Mutations in an antibody Fv modelled against a DUF2344 domain-containing protein

The starting design was an antibody Fv positioned against a DUF2344 domain-containing protein from unclassified Candidatus Omnitrophota. All structures and binding effects described here were computed, and none was measured. Residues are numbered sequentially along each chain, not by an antibody convention.

Target sequence: MNDIKFPLKVRFYKGNDMRYFSALDLVRVFERALRRTSLPLYFTKGFSPRVKMSFSRALKLGVEGEIEVTFYFTREISADELKGKLSSQLPDGLIMAD

Starting design: VH: DVQLQESGPGLVKPSQSLSLTCSVTGYSIDDDEAWNWIRQFPGNKLEWMGYIDYSGLIFYNPSLKNRVSITRDTSKNQFFLKLNSVTAEDTARYYCTRGEGVPDYWGQGTLVTVSA VL: DIVMTQSQKFMSTSVGDRVSITCKASQNVGSYLAWYQQKPGQSPKLLIYSASNRLTGVPDRFTGSGSGTDFTLTINNMKSEDLADYFCQQGNSIPYTFGAGTKLELK

This is the structural model for those sequences.
Amino acid sequence: MNDIKFPLKVRFYKGNDMRYFSALDLVRVFERALRRTSLPLYFTKGFSPRVKMSFSRALKLGVEGEIEVTFYFTREISADELKGKLSSQLPDGLIMAD
Amino acid sequence: DVQLQESGPGLVKPSQSLSLTCSVTGYSIDDDEAWNWIRQFPGNKLEWMGYIDYSGLIFYNPSLKNRVSITRDTSKNQFFLKLNSVTAEDTARYYCTRGEGVPDYWGQGTLVTVSA
Amino acid sequence: DIVMTQSQKFMSTSVGDRVSITCKASQNVGSYLAWYQQKPGQSPKLLIYSASNRLTGVPDRFTGSGSGTDFTLTINNMKSEDLADYFCQQGNSIPYTFGAGTKLELK
Repeated sequence: MNDIKFPLKVRFYKGNDMRYFSALDLVRVFERALRRTSLPLYFTKGFSPRVKMSFSRALKLGVEGEIEVTFYFTREISADELKGKLSSQLPDGLIMAD
Repeated sequence: DVQLQESGPGLVKPSQSLSLTCSVTGYSIDDDEAWNWIRQFPGNKLEWMGYIDYSGLIFYNPSLKNRVSITRDTSKNQFFLKLNSVTAEDTARYYCTRGEGVPDYWGQGTLVTVSA
Repeated sequence: DIVMTQSQKFMSTSVGDRVSITCKASQNVGSYLAWYQQKPGQSPKLLIYSASNRLTGVPDRFTGSGSGTDFTLTINNMKSEDLADYFCQQGNSIPYTFGAGTKLELK
């Protein structure tokens, strides 16, 4: 249906127990959190669609630090709207930066 | 139409590394999907080896015990398999495929024999 | 790892028969189950995804059913071109895993 995707690049701080999550664990945490919002998520194509996201750098296990991720939506979403809807869905240790 | 084509040596000696290339046409490997390596052993058993996805994230089958490496070159629209320390048990037909969780397009496969 | 069991390695059948191939997952995979057909000398071809959805171009005599752990591929009015190996595959959890296959043969 909607083939246009609206990217929103945001940063998170990964700390505390979250530093021990694998890259797959972290992707699944974001996916679950985003699905619990009412945001108009853009999904990958294919026969088993996933919430589309891209990371600027490789995710490292066991390291605290900043994660830069791009989420995709079917309409334009502001960082403020994303923060307002997503922050309460994330576990402790994964905090959206300004 | 999307097409995948495997290439690489058909014969590898034990203890050496197996290296294969998948050339993709009709779809950019950094646009969407997951790009898998799957092998089929004598006797028809299929084993998913791992994938690299559109964003460059890589996931491996733990059964390969860190012997496997998957990489890509988006400028050539290719992705690669390297399997280290091969034995005769790695003799199989190797396929590259497209699809997260549901491989939908498959290459024709390339037979790799590990023999002294 | 989720083990996919196809208990029938071979099935003898005749043209026109109704054939049912079973697949059991060792853990709940929801509906994340695909079926593939493979003929000699060819790559596997996707037939069914999400347990019951036929890929475009797959004849309607092929039906997939089940969810959770127990799945069935049914071929109604079997034809000679349907003689092949059939594999189930779970896409619920990495590593993705396949059944060992079921080979359909003529009686």

The Fv sat across a target loop running from T44 to K52. In CDR-H1, heavy-chain D31, D32 and E33 made polar contacts with this loop, while heavy-chain E100 lay against target R50. Target F47 was surrounded by heavy-chain V102 and D104 and light-chain L46, Y49 and L55. CDR-H2 followed the adjoining target strand, M53 to F55, and reached A23 and L24 on a helix. Each candidate was made from the working design, the best found up to that point, and compared with it.

1. Heavy-chain L57->Y and D104->V together brought a large predicted loss. L57, in CDR-H2, had packed against target F55, and D104, in CDR-H3, against target F47. The candidate could not be placed confidently on the target, so its new contacts were unknown. Tyrosine may have been too bulky beside the strand, or the aspartate may have helped shape CDR-H3.

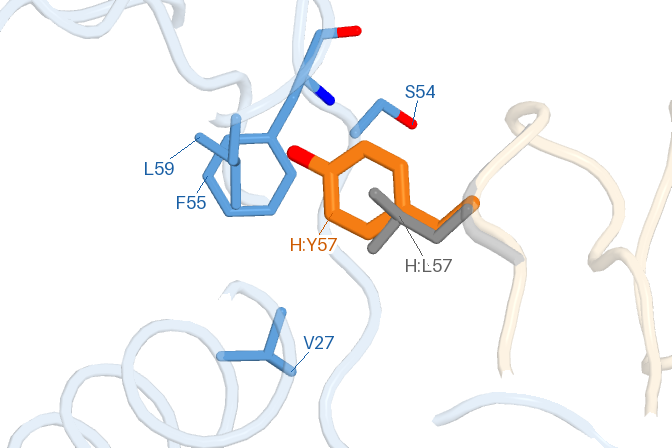
Heavy-chain L57->Y laid onto the earlier pose near target S54 and F55, with the old side chain gray, the new one orange and target residues blue. Dashes in these pictures mark polar contacts in a single prediction; the discussion ignores those that don't recur across predictions.

2. With heavy-chain D31->L and Y54->R, the Fv ranked far worse and had no reliable pose. D31 had hydrogen-bonded to target K52 through its backbone, which leucine could in principle also do. Y54 had packed against target T44, K52 and M53 and hydrogen-bonded to the M53 backbone. Arginine removed that ring and brought positive charge near a lysine, a plausible but unisolated cause.

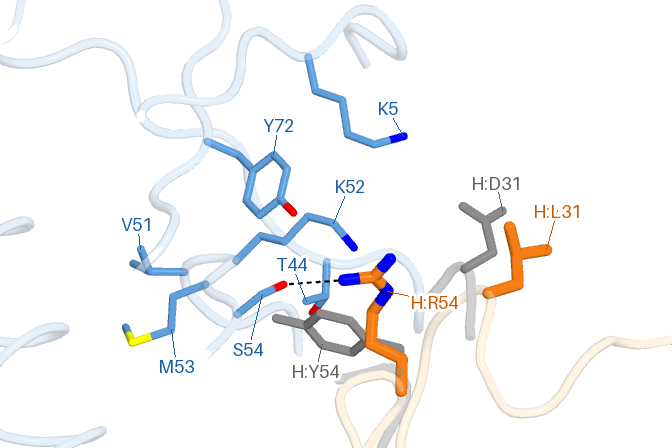
Heavy-chain Y54->R and D31->L with target T44, K52 and M53.

3. Heavy-chain E100->D, combined with light-chain Y32->Q and S93->D, was favored by the calculation. In CDR-L1, Y32 had only grazed target S48, whereas the glutamine's flexible amide side chain offered polar groups, and Q32 hydrogen-bonded to that serine. The shorter D100 kept its negative charge but exchanged packing on target R50 for slight contact with S48 and R50. Light-chain position 93 made no steady contact in either form. The new hydrogen bond may have contributed, though its effect was not separated. All three mutations entered the working design.

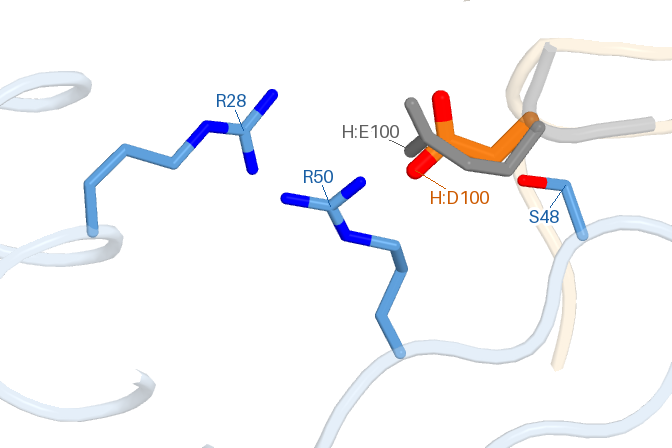
Heavy-chain E100->D with target R28, S48 and R50.

4. The combination of heavy-chain Y54->F with light-chain Y49->V and S50->V was expected to hurt greatly, and its placement was uncertain. Phenylalanine kept the ring at position 54 but lacked the hydroxyl that probably bonded to the target M53 backbone. Framework residue Y49 had packed against target F47, which S50 only brushed, and valine offered much less surface than tyrosine. Either part of the interface could have suffered.

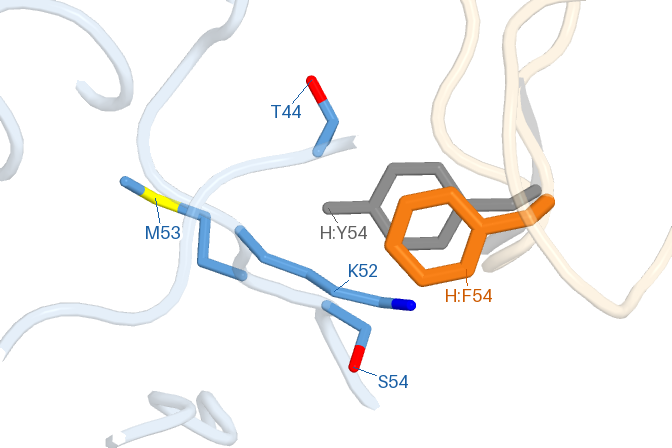
Heavy-chain Y54->F with target T44, K52, M53 and S54.

5. Heavy-chain Y54->N and F59->L made the Fv much less likely to bind, by the model. Asparagine can form hydrogen bonds but lacks the reach and flat face that tyrosine had presented to target T44, K52 and M53. Leucine was likewise smaller than F59, which had covered target A23 and L24. Reduced packing by CDR-H2 was a reasonable inference, although no dependable pose was available to check it.

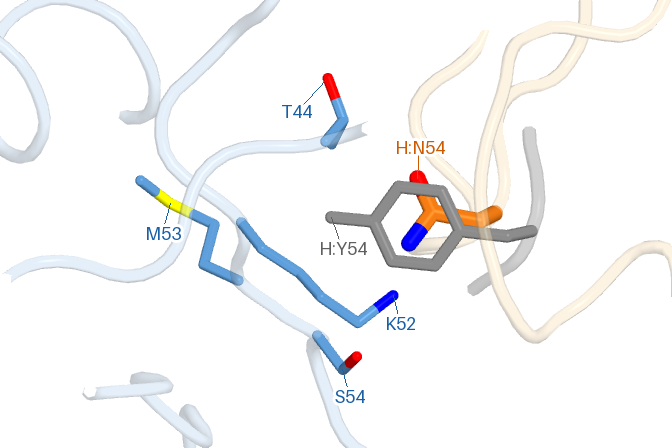
Heavy-chain Y54->N with target T44, K52, M53 and S54.

6. Heavy-chain D100->V and V102->Y, both in CDR-H3, were strongly disfavored and left the pose unresolved. D100 had touched target S48 and R50 only lightly, but valine removed a negative charge near the arginine. V102 had packed against target F47, and a tyrosine may have overfilled the space around that ring.

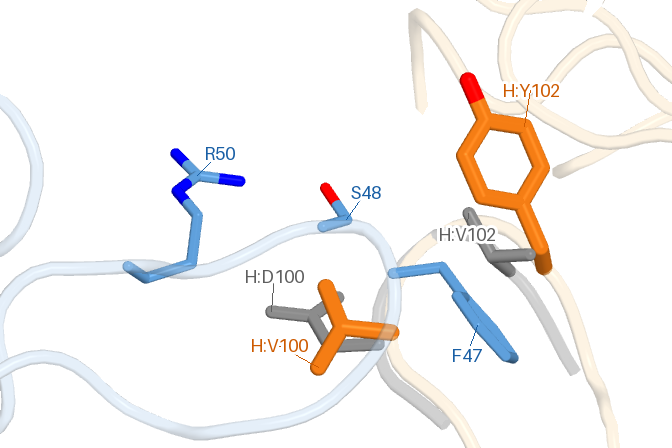
Heavy-chain V102->Y and D100->V with target F47, S48 and R50.

7. A candidate carrying heavy-chain Y54->F and S55->P and light-chain Y49->F ranked far worse, without a trustworthy placement. Both tyrosines lost their hydroxyls, although only Y54 had shown a hydrogen bond to the target. S55 had rested against target S54, and proline would have restricted the CDR-H2 backbone there. Y54->F had now appeared in two large predicted losses, but never alone.

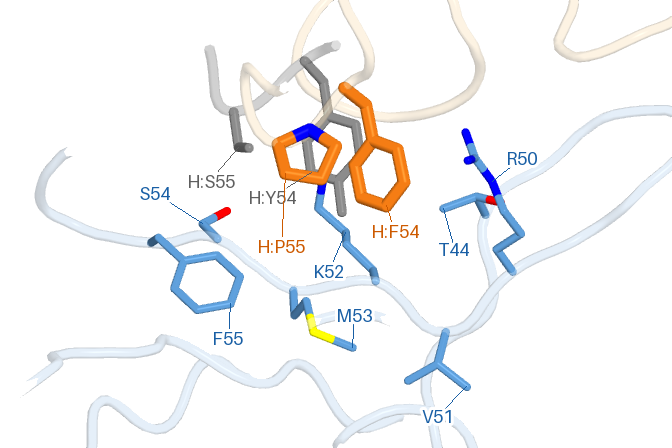
Heavy-chain Y54->F and S55->P with target T44, K52, M53 and S54.

8. Heavy-chain D32->Y with F59->L gave a large predicted loss and no settled pose. D32 had packed against target T44 and K45, hydrogen-bonded to the K45 backbone and formed a salt bridge with K52. A bulky, neutral tyrosine could not reproduce that charge pairing. However, the smaller residue at position 59, facing the target helix, had also been present in candidate 5 and may have shared the cost.

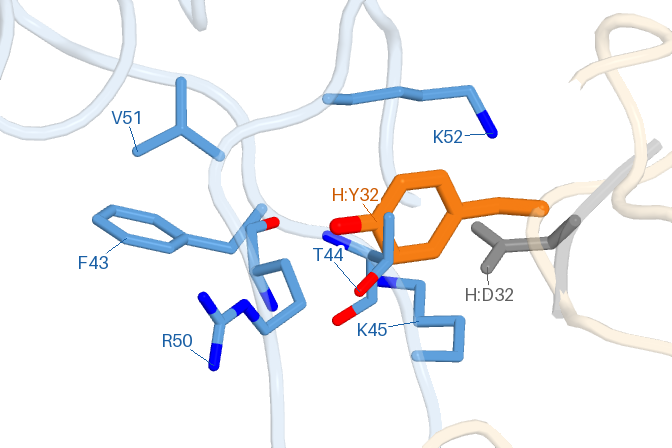
Heavy-chain D32->Y laid onto the earlier pose near target T44, K45 and K52.

9. Light-chain S50->W and I94->L were strongly disfavored by the calculation, which gave no confident arrangement of the complex. S50, in CDR-L2, had made only glancing contact with target F47, and there may have been no room for tryptophan. In the working design, I94 of CDR-L3 packed against target L24. Leucine preserved its hydrophobicity but moved the branch point, which may have altered the fit.

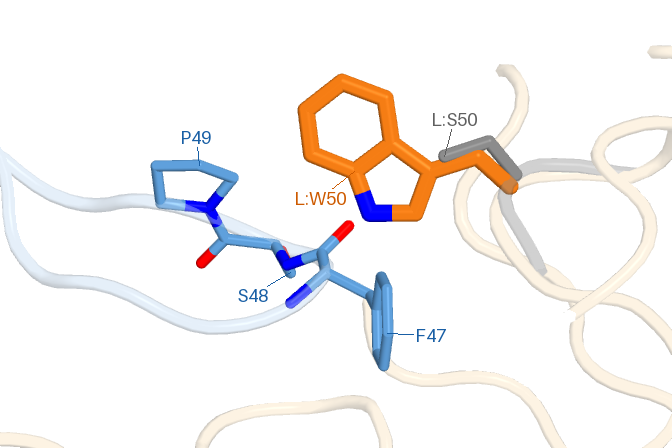
Light-chain S50->W laid onto the earlier pose near target F47, S48 and P49.

10. Heavy-chain Y54->K and light-chain Y49->R were expected to hurt severely. The tyrosines had packed around target K52 and F47, respectively, and both gave way to flexible, positively charged side chains. No reliable pose emerged. Lost aromatic packing was a possible cause, perhaps compounded by repulsion from a target loop already bearing K45, R50 and K52.

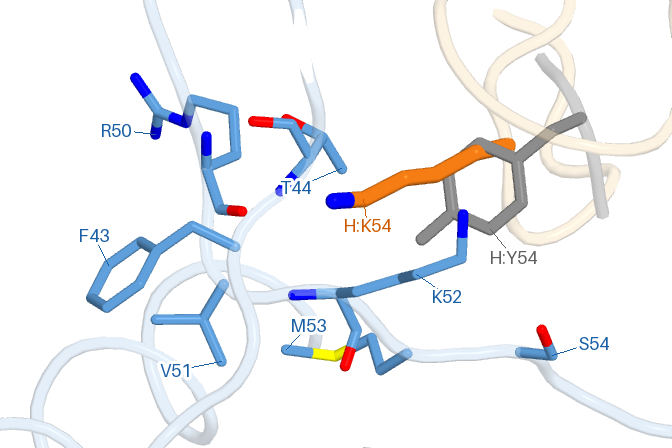
Heavy-chain Y54->K laid onto the earlier pose near target T44, K52 and M53.

11. Heavy-chain D31->W, together with light-chain S50->L and L55->F, ranked much worse and could not be positioned with confidence. D31 had bonded to target K52 through its backbone, so that contact did not explain a side-chain preference, though its charge may have mattered. The light-chain mutations enlarged L55, which had packed on target F47, and S50, which had skimmed it. Crowding of that ring was therefore possible.

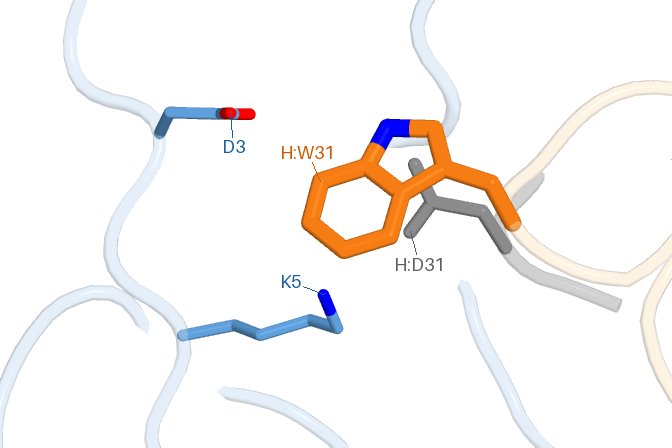
Heavy-chain D31->W with target D3 and K5.

12. After heavy-chain D32->S and V102->M, binding was far less likely, by the model, and the pose was uncertain. Serine, like the tyrosine of candidate 8, could not form the salt bridge with target K52, so lost charge fitted both results better than size did. Methionine remained hydrophobic but was longer and more flexible than the valine that had lain against target F47.

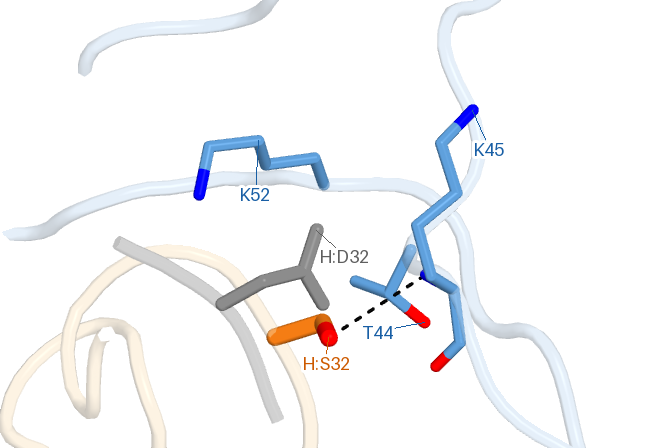
Heavy-chain D32->S with target T44, K45 and K52.

13. Heavy-chain D100->Q and light-chain D93->S produced a large predicted loss, with no dependable placement. D100 had been only loosely in touch with target S48 and R50, D93 had made no steady contact, and serine was the starting residue at 93. Contacts therefore explained little. Both mutations removed negative charge, however, and with candidate 6 this suggested a preference for an acidic residue near R50.

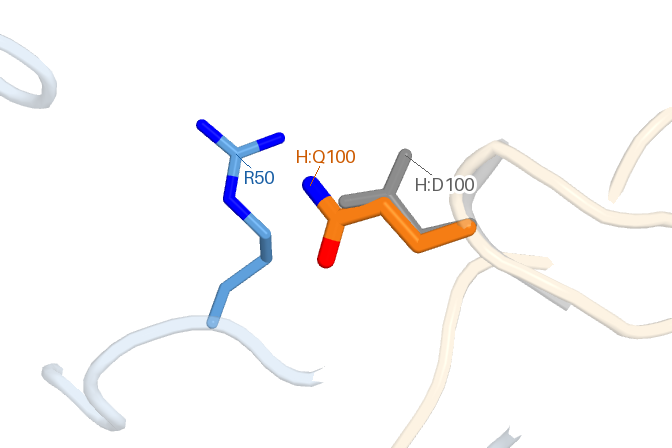
Heavy-chain D100->Q with target R50.

14. Heavy-chain E33->Y and light-chain N92->Y yielded a large predicted gain. E33 had initially hydrogen-bonded to the target G46 backbone, but in the working design it scarcely reached K45 and G46. Tyrosine packed against both. A flat ring plausibly suited this spot, since glycine leaves the backbone exposed and lysine offers a nonpolar stem. Light-chain position 92 had no steady target contact before or after, and the hydrogen bond from light-chain Q32 to target S48 was lost. Both mutations were carried forward.

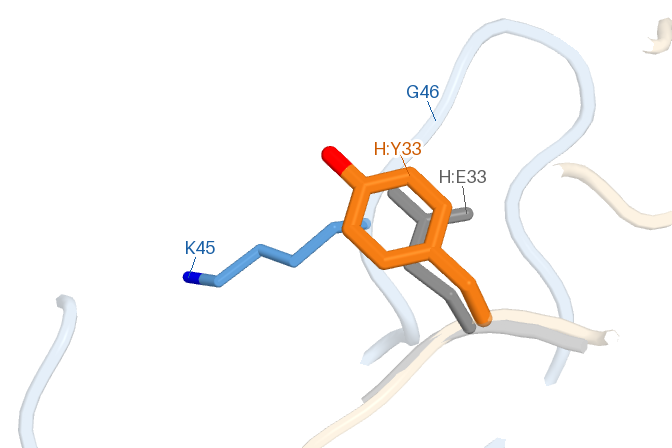
Heavy-chain E33->Y with target K45 and G46.

15. Heavy-chain Y27->N, Y54->L and L57->M were heavily disfavored, and no credible pose resulted. Y27 had only brushed target K45, though it may have supported CDR-H1, and L57 had packed against target F55. Leucine at 54 offered neither the ring that had lain on target T44 and K52 nor a side-chain partner for the M53 backbone. Every replacement of Y54 had lacked its pairing of ring and hydroxyl, although each came with other mutations.

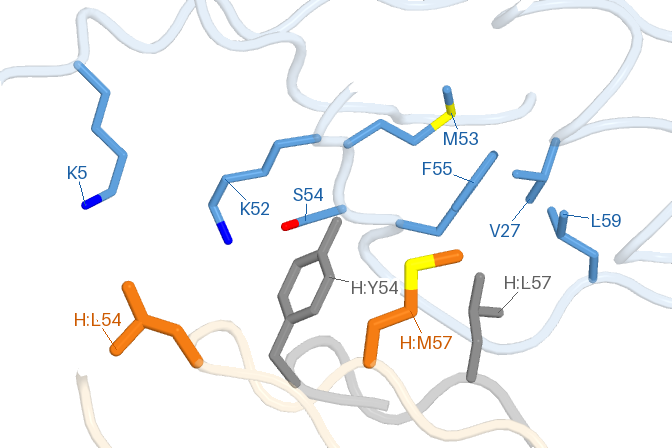
Heavy-chain Y54->L and L57->M with target K52, M53, S54 and F55.

16. With heavy-chain D53->N and light-chain G30->D, the Fv ranked better. Neither position, in CDR-H2 and CDR-L1 respectively, contacted the target steadily before or after, so direct contacts did not account for the result. Elsewhere, light-chain Q32 regained its hydrogen bond to target S48, perhaps because the nearby aspartate altered the shape of CDR-L1. This candidate became the working design.

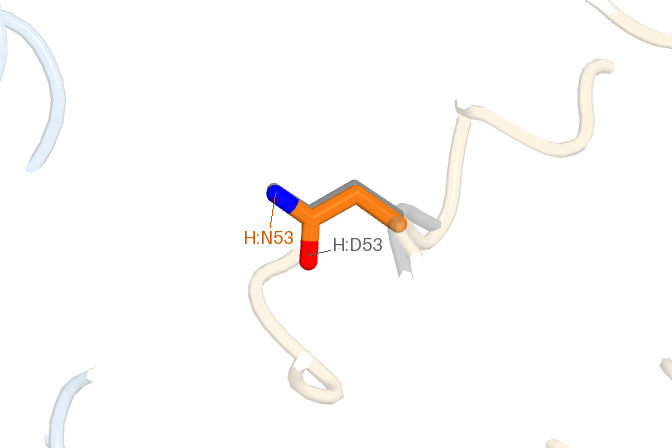
Heavy-chain D53->N, with no target residue close enough to be drawn.

17. Heavy-chain Y33->E and P103->F, with light-chain Q32->Y, were expected to hurt substantially. Two of these restored starting residues. Packing on target K45 and G46 dwindled to a slight touch with E33, and the hydrogen bond to target S48 gave way to marginal contact with Y32. Position 103, in CDR-H3, had no steady target contact in either form. The result agreed with candidates 3 and 14, although losing the proline could also have disturbed the loop.

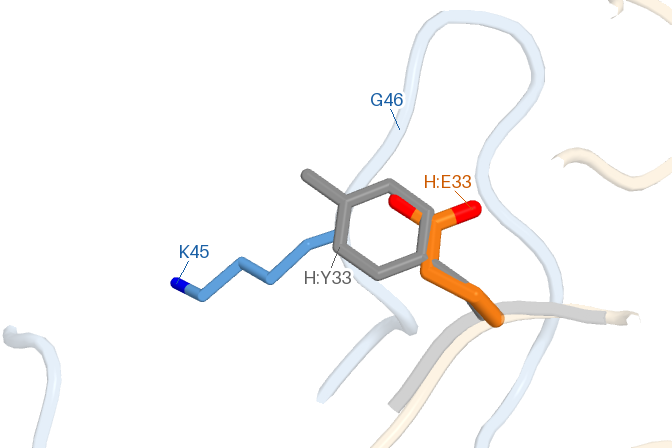
Heavy-chain Y33->E with target K45 and G46.

Candidate 16 was the best design overall and ranked far better than the start. It carried heavy-chain E33->Y, D53->N and E100->D and light-chain G30->D, Y32->Q, N92->Y and S93->D. In its confidently predicted interface, target R50 formed a salt bridge with heavy-chain D100 and a hydrogen bond with the backbone of light-chain G91.

Final design: VH: DVQLQESGPGLVKPSQSLSLTCSVTGYSIDDDYAWNWIRQFPGNKLEWMGYINYSGLIFYNPSLKNRVSITRDTSKNQFFLKLNSVTAEDTARYYCTRGDGVPDYWGQGTLVTVSA VL: DIVMTQSQKFMSTSVGDRVSITCKASQNVDSQLAWYQQKPGQSPKLLIYSASNRLTGVPDRFTGSGSGTDFTLTINNMKSEDLADYFCQQGYDIPYTFGAGTKLELK

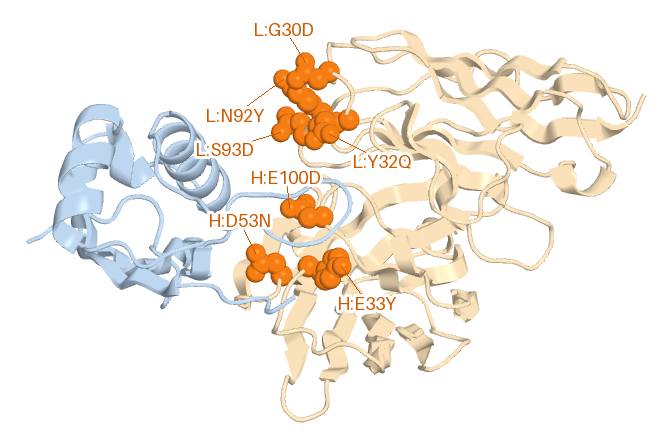
The whole final complex, with the target pale blue, the binder pale orange and side chains that differ from the start shown as orange spheres.

Because mutations always came in groups, the preferences at single positions remained inferences. Along the target loop, the predictions favored aspartates at heavy-chain 32 and 100 to pair with target K52 and R50, a tyrosine at heavy-chain 33 to cover K45 and G46, and a glutamine at light-chain 32 to bond with S48. They favored keeping heavy-chain Y54, with its ring on target T44 and K52 and its hydrogen bond to the M53 backbone. They also favored the existing enclosure of target F47 by heavy-chain V102 and D104 and light-chain L46, Y49 and L55. Beyond the loop, heavy-chain S55 and L57 fitted the target strand, while heavy-chain F59 and light-chain I94 supplied hydrophobic cover for the helix. The calculation disfavored candidates that neutralized the acids at heavy-chain 32 or 100, replaced Y54, added positive charge beside the basic loop, or resized the side chains around F47.